A binder for this site on human Mucin-6 (MUC6) faces two kinds of chemistry at once. A small hydrophobic patch of isoleucine, methionine and leucine lies on the target's strands, surrounded by loops rich in charged and polar groups. The problem is to cover the greasy part while giving its neighbours suitable partners or leaving them in water.

The target sequence is: GHCSLEGGSFVTTFDARPYRFHGTCTYILLQSPQLPEDGALMAVYDKSGVSHSETSLVAVVYLSRQDKIVISQDEVVTNNGEAKWLPYKTRNITVFRQTSTHLQMATSFGLELVVQLRPIFQAYVTVGPQFRGQTRGLCGNFNGDTTDDFTTSMGIAEGTASLFVDSWRAGNCPAALERETDPCS

The starting design, an 85-residue minibinder, is: SMKRIRVYIIVEGDPEKIREAAEKIKEIAKELGVPVLVFVREEDGKTVVVILVEGDEEKVKEFVERVREILKELGAKVEVEEEEL

The predicted pose of the binder on its target:
Amino acid sequence: GHCSLEGGSFVTTFDARPYRFHGTCTYILLQSPQLPEDGALMAVYDKSGVSHSETSLVAVVYLSRQDKIVISQDEVVTNNGEAKWLPYKTRNITVFRQTSTHLQMATSFGLELVVQLRPIFQAYVTVGPQFRGQTRGLCGNFNGDTTDDFTTSMGIAEGTASLFVDSWRAGNCPAALERETDPCS
Amino acid sequence: SMKRIRVYIIVEGDPEKIREAAEKIKEIAKELGVPVLVFVREEDGKTVVVILVEGDEEKVKEFVERVREILKELGAKVEVEEEEL
């Protein structure tokens, strides 16, 4: 299954349903029991400098019980707020530079994330077949049926993207990205 | 010294009531200067709300205390899990 986050807040779900939204929050892209340690993939959107109504992807976050890996548009990778050199490895995850313009997060549990850093910050999510029918979030439910890909966090299928996207917010708007920890000064 | 923790507050109850409280919860986070995420997750076939907060131990524990009070008034079941960062 493939989910893409491209320019101007365009999304294509695992079931190939395209949509666009405008928002400045952190959103759940993907939740699944197939992700170990309560894992979730999240996307952070912010205003894209040209117009207050336009928004674009500024970071992708992989969250689990012990890790919070952030890949941001300024090309910095952090875990739990600390900048990391690439390649960066945990037990199940490797983040590395695929090309001069692309980073990859590879995992042992069937999730792959490719982030295009330039010219436009974009993300491409790939999941293995074990995820079929077992995903939730902005990338849809991966059940082969586009008519219910706009299922909200409460399990309600919506006909439009706006209510669906809003239900998957995971933080304050506008979003704040935590960088190298400031002491509690 | 300054210890950083991450706390998951896992809330089982009426999601509409918890959502109504979410603005107050986010305001407390802003007041204390701690980053917070509030999102829905499925656990053991049940829908729960997860409030994830991280930062300085003293600030995070104050946040958790205040949020537990709000959730208690709603009659919600609350489980708290802490991780040291």

All structures and changes in binding described here come from computation, not experiment. Each design is built from, and compared with, the parent sequence, meaning the best one so far.

## Design 1: I10E and R19E

What happens when I10E and R19E put glutamates on the binder's first strand and first helix? The pair is predicted to be neutral, so the parent sequence stays. Where Ile10 has no steady contact, Glu10 forms a salt bridge with target Arg65 but also sits near target Asp38, and the attraction and repulsion may cancel. Binder position 19 loses only a glancing contact with target Met154.

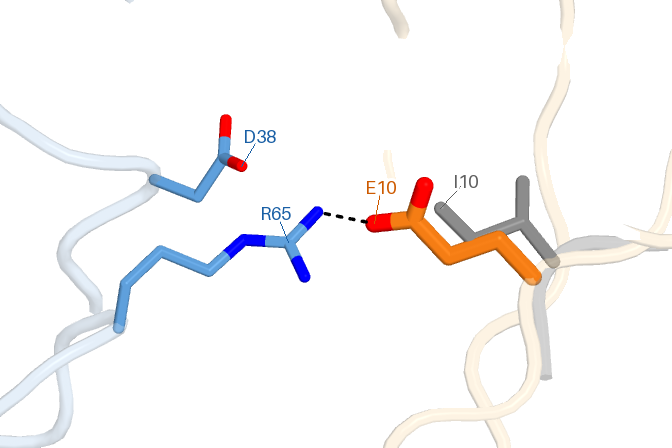
I10E is shown with the old side chain in gray, the new one in orange, and target Asp38 and Arg65 in blue. Here and below, any dashes link polar atoms that lie close in one sampled model; only those that persist from model to model count as bonds in the text.

## Design 2: Y8L, L37Y, D56N and E81Y

How does the binder take Y8L, L37Y, D56N and E81Y, one on each strand? They are predicted to be strongly deleterious and are discarded. In the parent sequence, Tyr8 hydrogen-bonds to the backbone of target Ser64, Leu37 rests against target Met42 and Ala170, and Glu81 pairs with target Arg65. The mutant cannot be placed reliably on the target, so no single lost contact can be blamed.

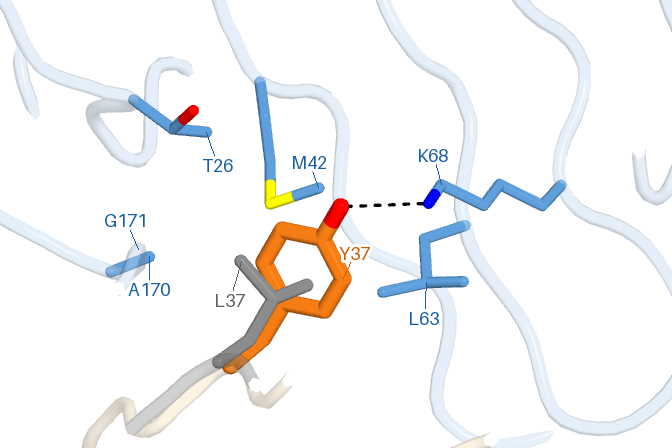
L37Y is shown near target Thr26, Met42, Leu63, Lys68 and Ala170.

## Design 3: M2V, R6T, R19L, L37F and V38I

What about the mostly hydrophobic set M2V, R6T, R19L, L37F and V38I? It is predicted to be strongly deleterious, and none of it is kept. The mutations replace binder Arg6, which hydrogen-bonds to target Asn80, and Met2, which touches target Cys184, as well as Leu37. The modelled binding position is too uncertain to explain the result.

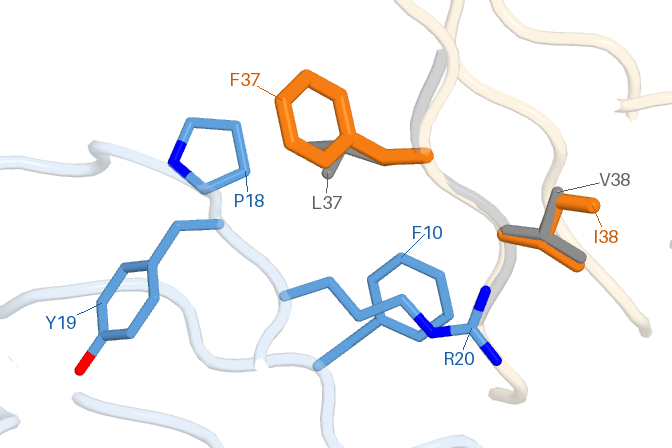
L37F and V38I are shown with the old binder laid onto the new pose, near target Phe10, Pro18, Tyr19 and Arg20.

## Design 4: I10E, R19E and F39W

Does adding F39W to I10E and R19E change the picture? This combination is predicted to be slightly deleterious and is dropped. Since the glutamates alone are neutral, the tryptophan is the likely cost. On the binder's second strand, it meets the same target residues as Phe39: Ile28, Met42, Leu63 and Ala170. Binder Leu37, however, loses target Ala170, perhaps because the larger ring crowds it.

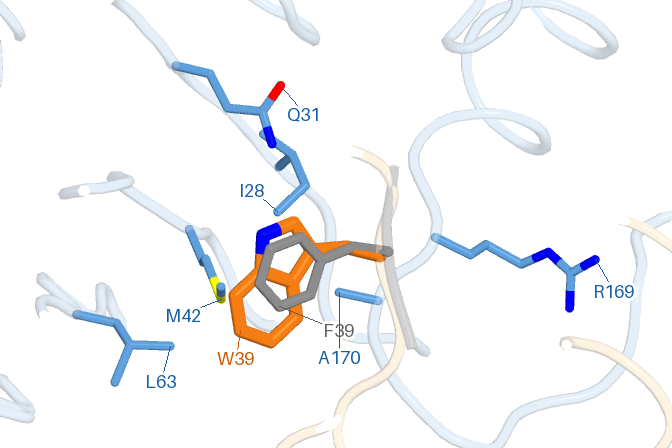
F39W is shown among target Ile28, Met42, Leu63 and Ala170.

## Design 5: I10E, R19E, E23L, K26E and P35E

And if I10E and R19E come with E23L, K26E and P35E? The set is predicted to be beneficial and gives a new parent sequence.

On the binder's helix, K26E removes a positive charge from beside target Arg169. On the second strand, Glu35 forms a salt bridge with target Lys68, where proline only grazed target Glu178. Binder Val38 gains a backbone hydrogen bond to target Gly171, and binder Glu42 a salt bridge to target Arg136. Better charge matching is a plausible cause, though even Leu23, which has no steady target contact, cannot be ruled out.

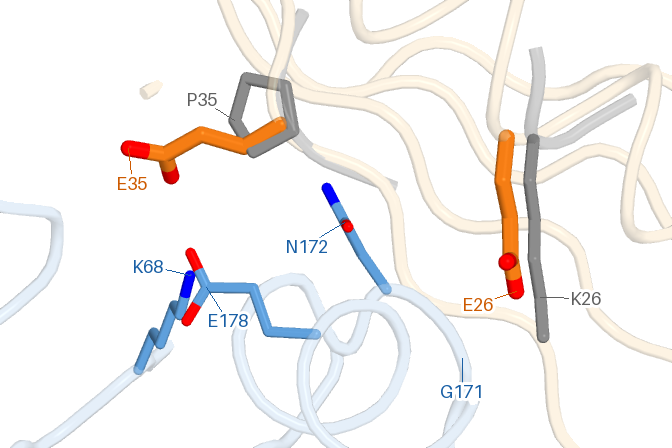
K26E and P35E are shown with target Lys68, Gly171, Asn172 and Glu178.

## Design 6: L37F and V40I

How do L37F and V40I, two enlargements on the second strand, fare? They are predicted to be deleterious, leaving the parent sequence unchanged. Binder Ile40 keeps valine's backbone hydrogen bond to target Gln31 and its contact with target Ser153. Phe37, though, loses target Ala170, binder Phe39 loses target Met42, and Val38's bond to target Gly171 disappears. The added bulk may unsettle the strand.

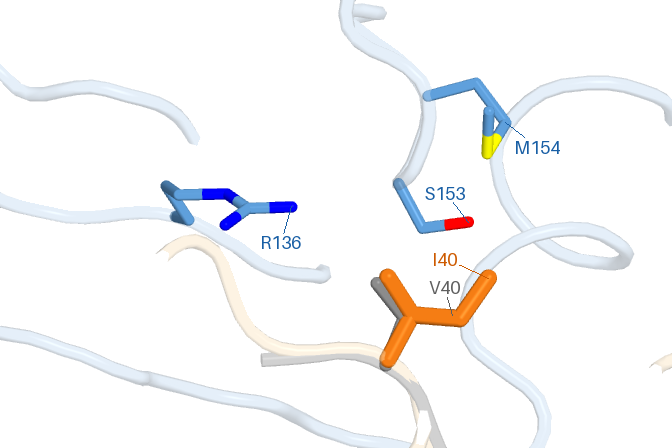
V40I is shown beside target Arg136, Ser153 and Met154.

## Design 7: Y8W and V40I

What if V40I is paired with Y8W? This design is predicted to be beneficial, and both mutations carry forward. Binder Trp8 gives up tyrosine's hydrogen bond but lies across target Leu63, Ser64 and Arg65, while Ile40 keeps valine's contacts. The broader ring may outweigh the lost polar contacts, although neither mutation is tested alone.

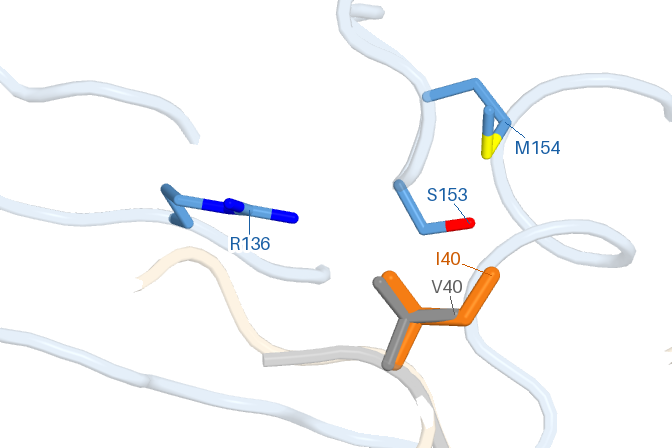
V40I is drawn with target Arg136, Ser153 and Met154.

## Design 8: L37F and I40V

With Trp8 in the binder, what do L37F and the reversion I40V do? They are predicted to be slightly deleterious and are not kept. Phe37 touches target Thr26, Met42 and Ala170 just as leucine does, and Val40 keeps isoleucine's partners. The contacts do not explain this small loss.

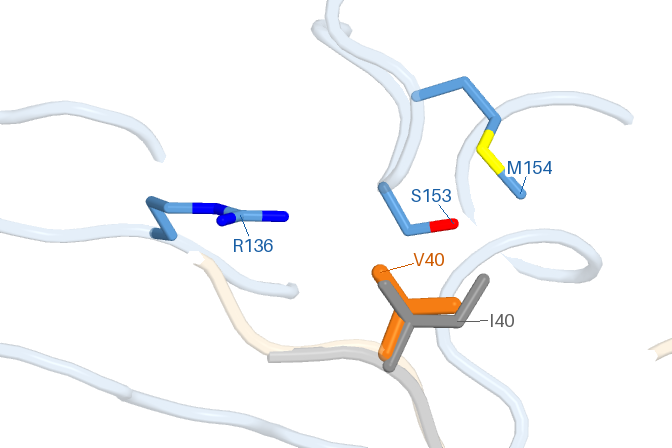
I40V is shown next to target Arg136, Ser153 and Met154.

## Design 9: E26N, E35W and V38D

What comes of rearranging the binder's negative charges with E26N, E35W and V38D? The change is predicted to be deleterious, so the parent sequence stands. Asn26 lacks glutamate's hydrogen bond to the backbone of target Asn172, and Trp35 cannot keep the salt bridge to target Lys68. With Asp38, a backbone hydrogen bond shifts from target Ala170 to Gly171. The polar losses may outweigh gains elsewhere, including a salt bridge from binder Glu19 to target Arg169.

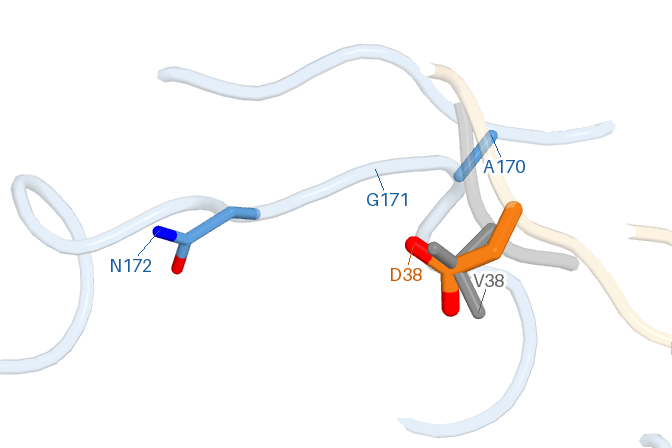
V38D is shown alongside target Ala170, Gly171 and Asn172.

## Design 10: W8Y, L37Y and I40V

How does L37Y fare with the reversions W8Y and I40V? Together they are predicted to be deleterious and are set aside. Binder Tyr8 regains its hydrogen bond to target Ser64 but no longer reaches target Leu63, and Tyr37 finds no partners beyond leucine's. Undoing design 7 could account for the loss by itself.

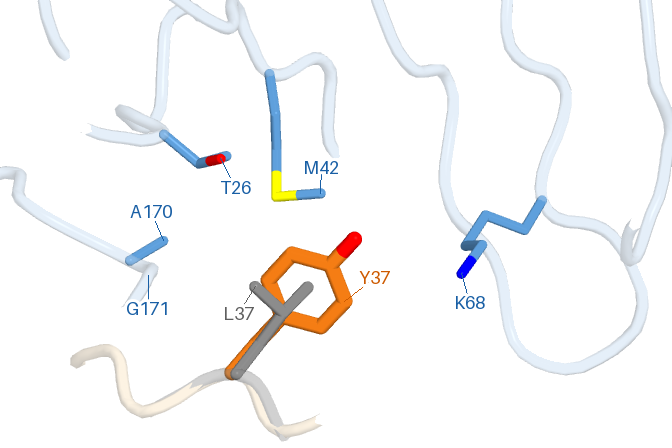
L37Y is shown with target Thr26, Met42, Lys68 and Ala170.

## Design 11: E26Y, F39Y and T47L

What do E26Y, F39Y and T47L bring? They are predicted to be beneficial, and all three enter the parent sequence.

Binder Tyr26 lies against target Gly171 and Asn172, hydrogen-bonding to the backbone of the former rather than the latter. Tyr39 keeps target Ile28 and Ala170 while exchanging Leu63 for Met42. On the third strand, Leu47 settles against target Met154, which threonine only brushed, and binder Ile40 joins it. Methionine suits such nonpolar neighbours, but the credit cannot be divided among the mutations.

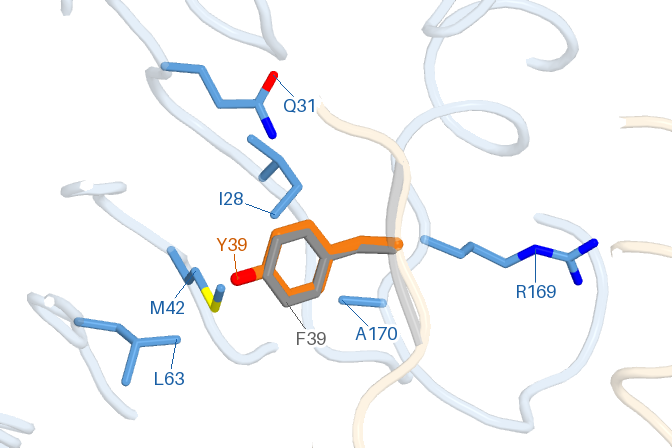
F39Y is shown among target Ile28, Gln31, Met42, Leu63 and Ala170.

## Design 12: L37F and L52W

What happens when L37F and L52W put rings on the second and third strands? The result is predicted to be neutral, and the parent sequence is retained. Phe37 trades target Ala170 for Leu63 and Lys68, while Trp52 keeps target Leu63 and also reaches Lys68. That lysine loses its salt bridge with binder Glu54, which may offset the added packing.

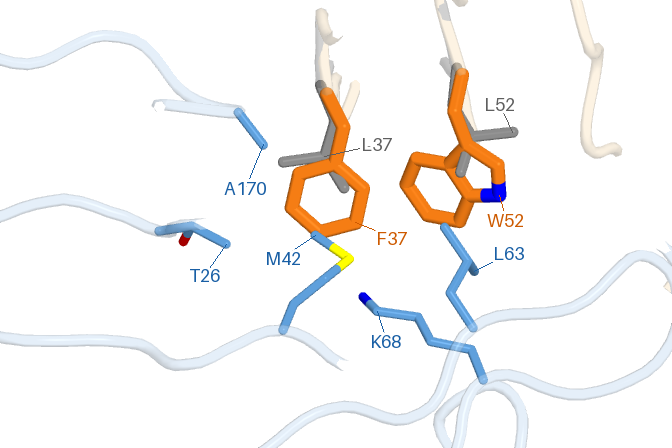
L37F and L52W are shown with target Met42, Leu63, Lys68 and Ala170.

## Design 13: E10I

Does the lone reversion E10I matter? It is predicted to be neutral, so the binder keeps Glu10. Isoleucine gives up both the salt bridge to target Arg65 and the like-charge approach to target Asp38. As in design 1, a salt bridge seems worth little when a repulsion comes with it.

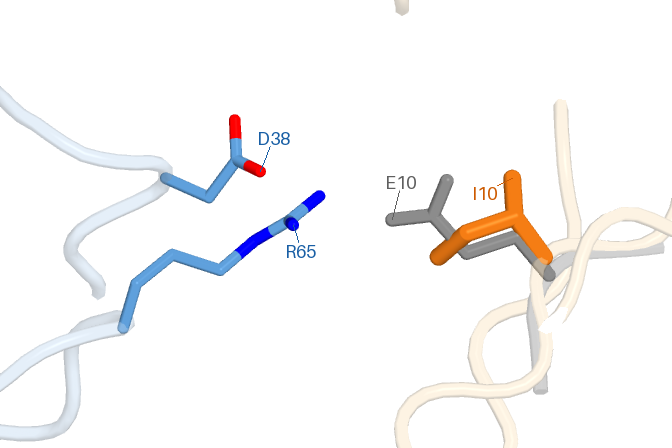
E10I is shown near target Asp38 and Arg65.

## Design 14: K30E, L37F and L52W

What does K30E do in the company of L37F and L52W? The trio is predicted to be neutral and is not adopted. Position 30, on the binder's helix, has no lasting target contact with either charge. The rings behave much as in design 12, contacting target Leu63 and Lys68 while binder Glu54 loses its salt bridge.

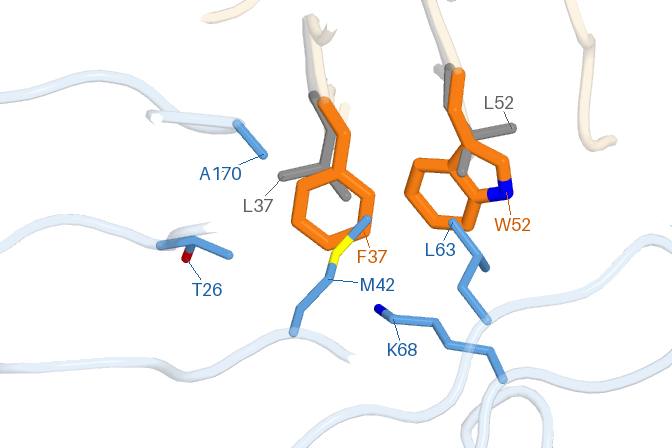
L37F and L52W are drawn beside target Thr26, Met42, Leu63 and Lys68.

## Design 15: W8Y, L37Y and L52W

How do W8Y, L37Y and L52W combine? They are predicted to be neutral, and the parent sequence remains. Binder Tyr37 covers more of the target than leucine and hydrogen-bonds to target Lys68, which Trp52 also touches. Against that, Tyr8 loses target Leu63, Tyr39 loses target Met42, and binder Glu54 again loses its salt bridge. Gains and losses appear to balance.

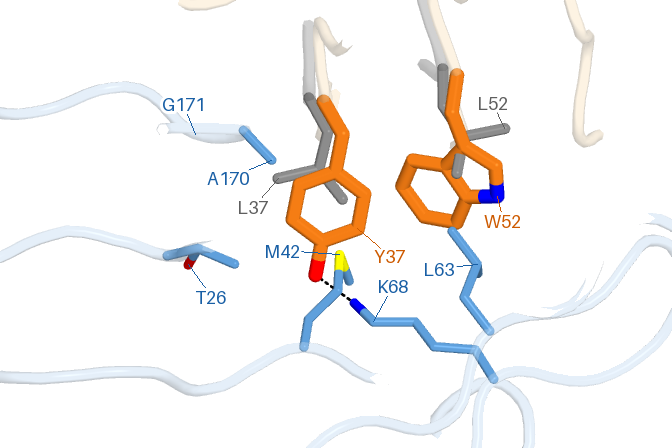
L37Y and L52W are shown with target Thr26, Met42, Leu63, Lys68 and Ala170.

## What this target wants

The best overall is design 11, which accumulates the mutations of designs 5, 7 and 11 and is predicted to bind far better than the start, with a confidently modelled interface.

Its sequence is: SMKRIRVWIEVEGDPEKIEEAALKIYEIAKELGVEVLVYIREEDGKLVVVILVEGDEEKVKEFVERVREILKELGAKVEVEEEEL

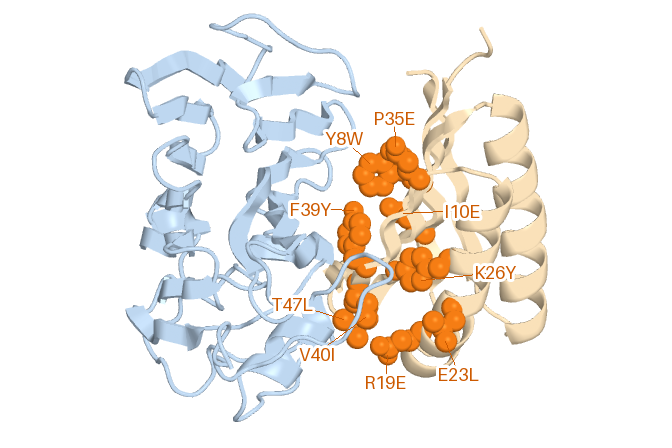
The whole final complex is shown with the target in pale blue, the binder in pale orange, and side chains that differ from the start as orange spheres.

The predictions favor a binder whose second strand carries the interface. Leu37 and Tyr39 cover target Ile28, Met42 and Ala170, while the backbones of Val38 and Ile40 hydrogen-bond to target Ala170 and Gln31. Around that strand, the favored combinations place a broad aromatic at binder position 8 over target Leu63 to Arg65, aliphatic side chains at 40 and 47 against target Met154, and tyrosine at 26 along target Gly171 and Asn172. Binder glutamates at 54 and 81 meet target Lys68 and Arg65. Glu35 is also retained, although its salt bridge is not evident in the final model.

The predictions lean against tryptophan at binder position 39 and a positive charge at 26, near target Arg169. Designs with an aromatic at 37 are at best neutral, and then only alongside Trp52, so leucine is the safer choice. Because most mutations arrive in groups, these preferences are best read as favored combinations.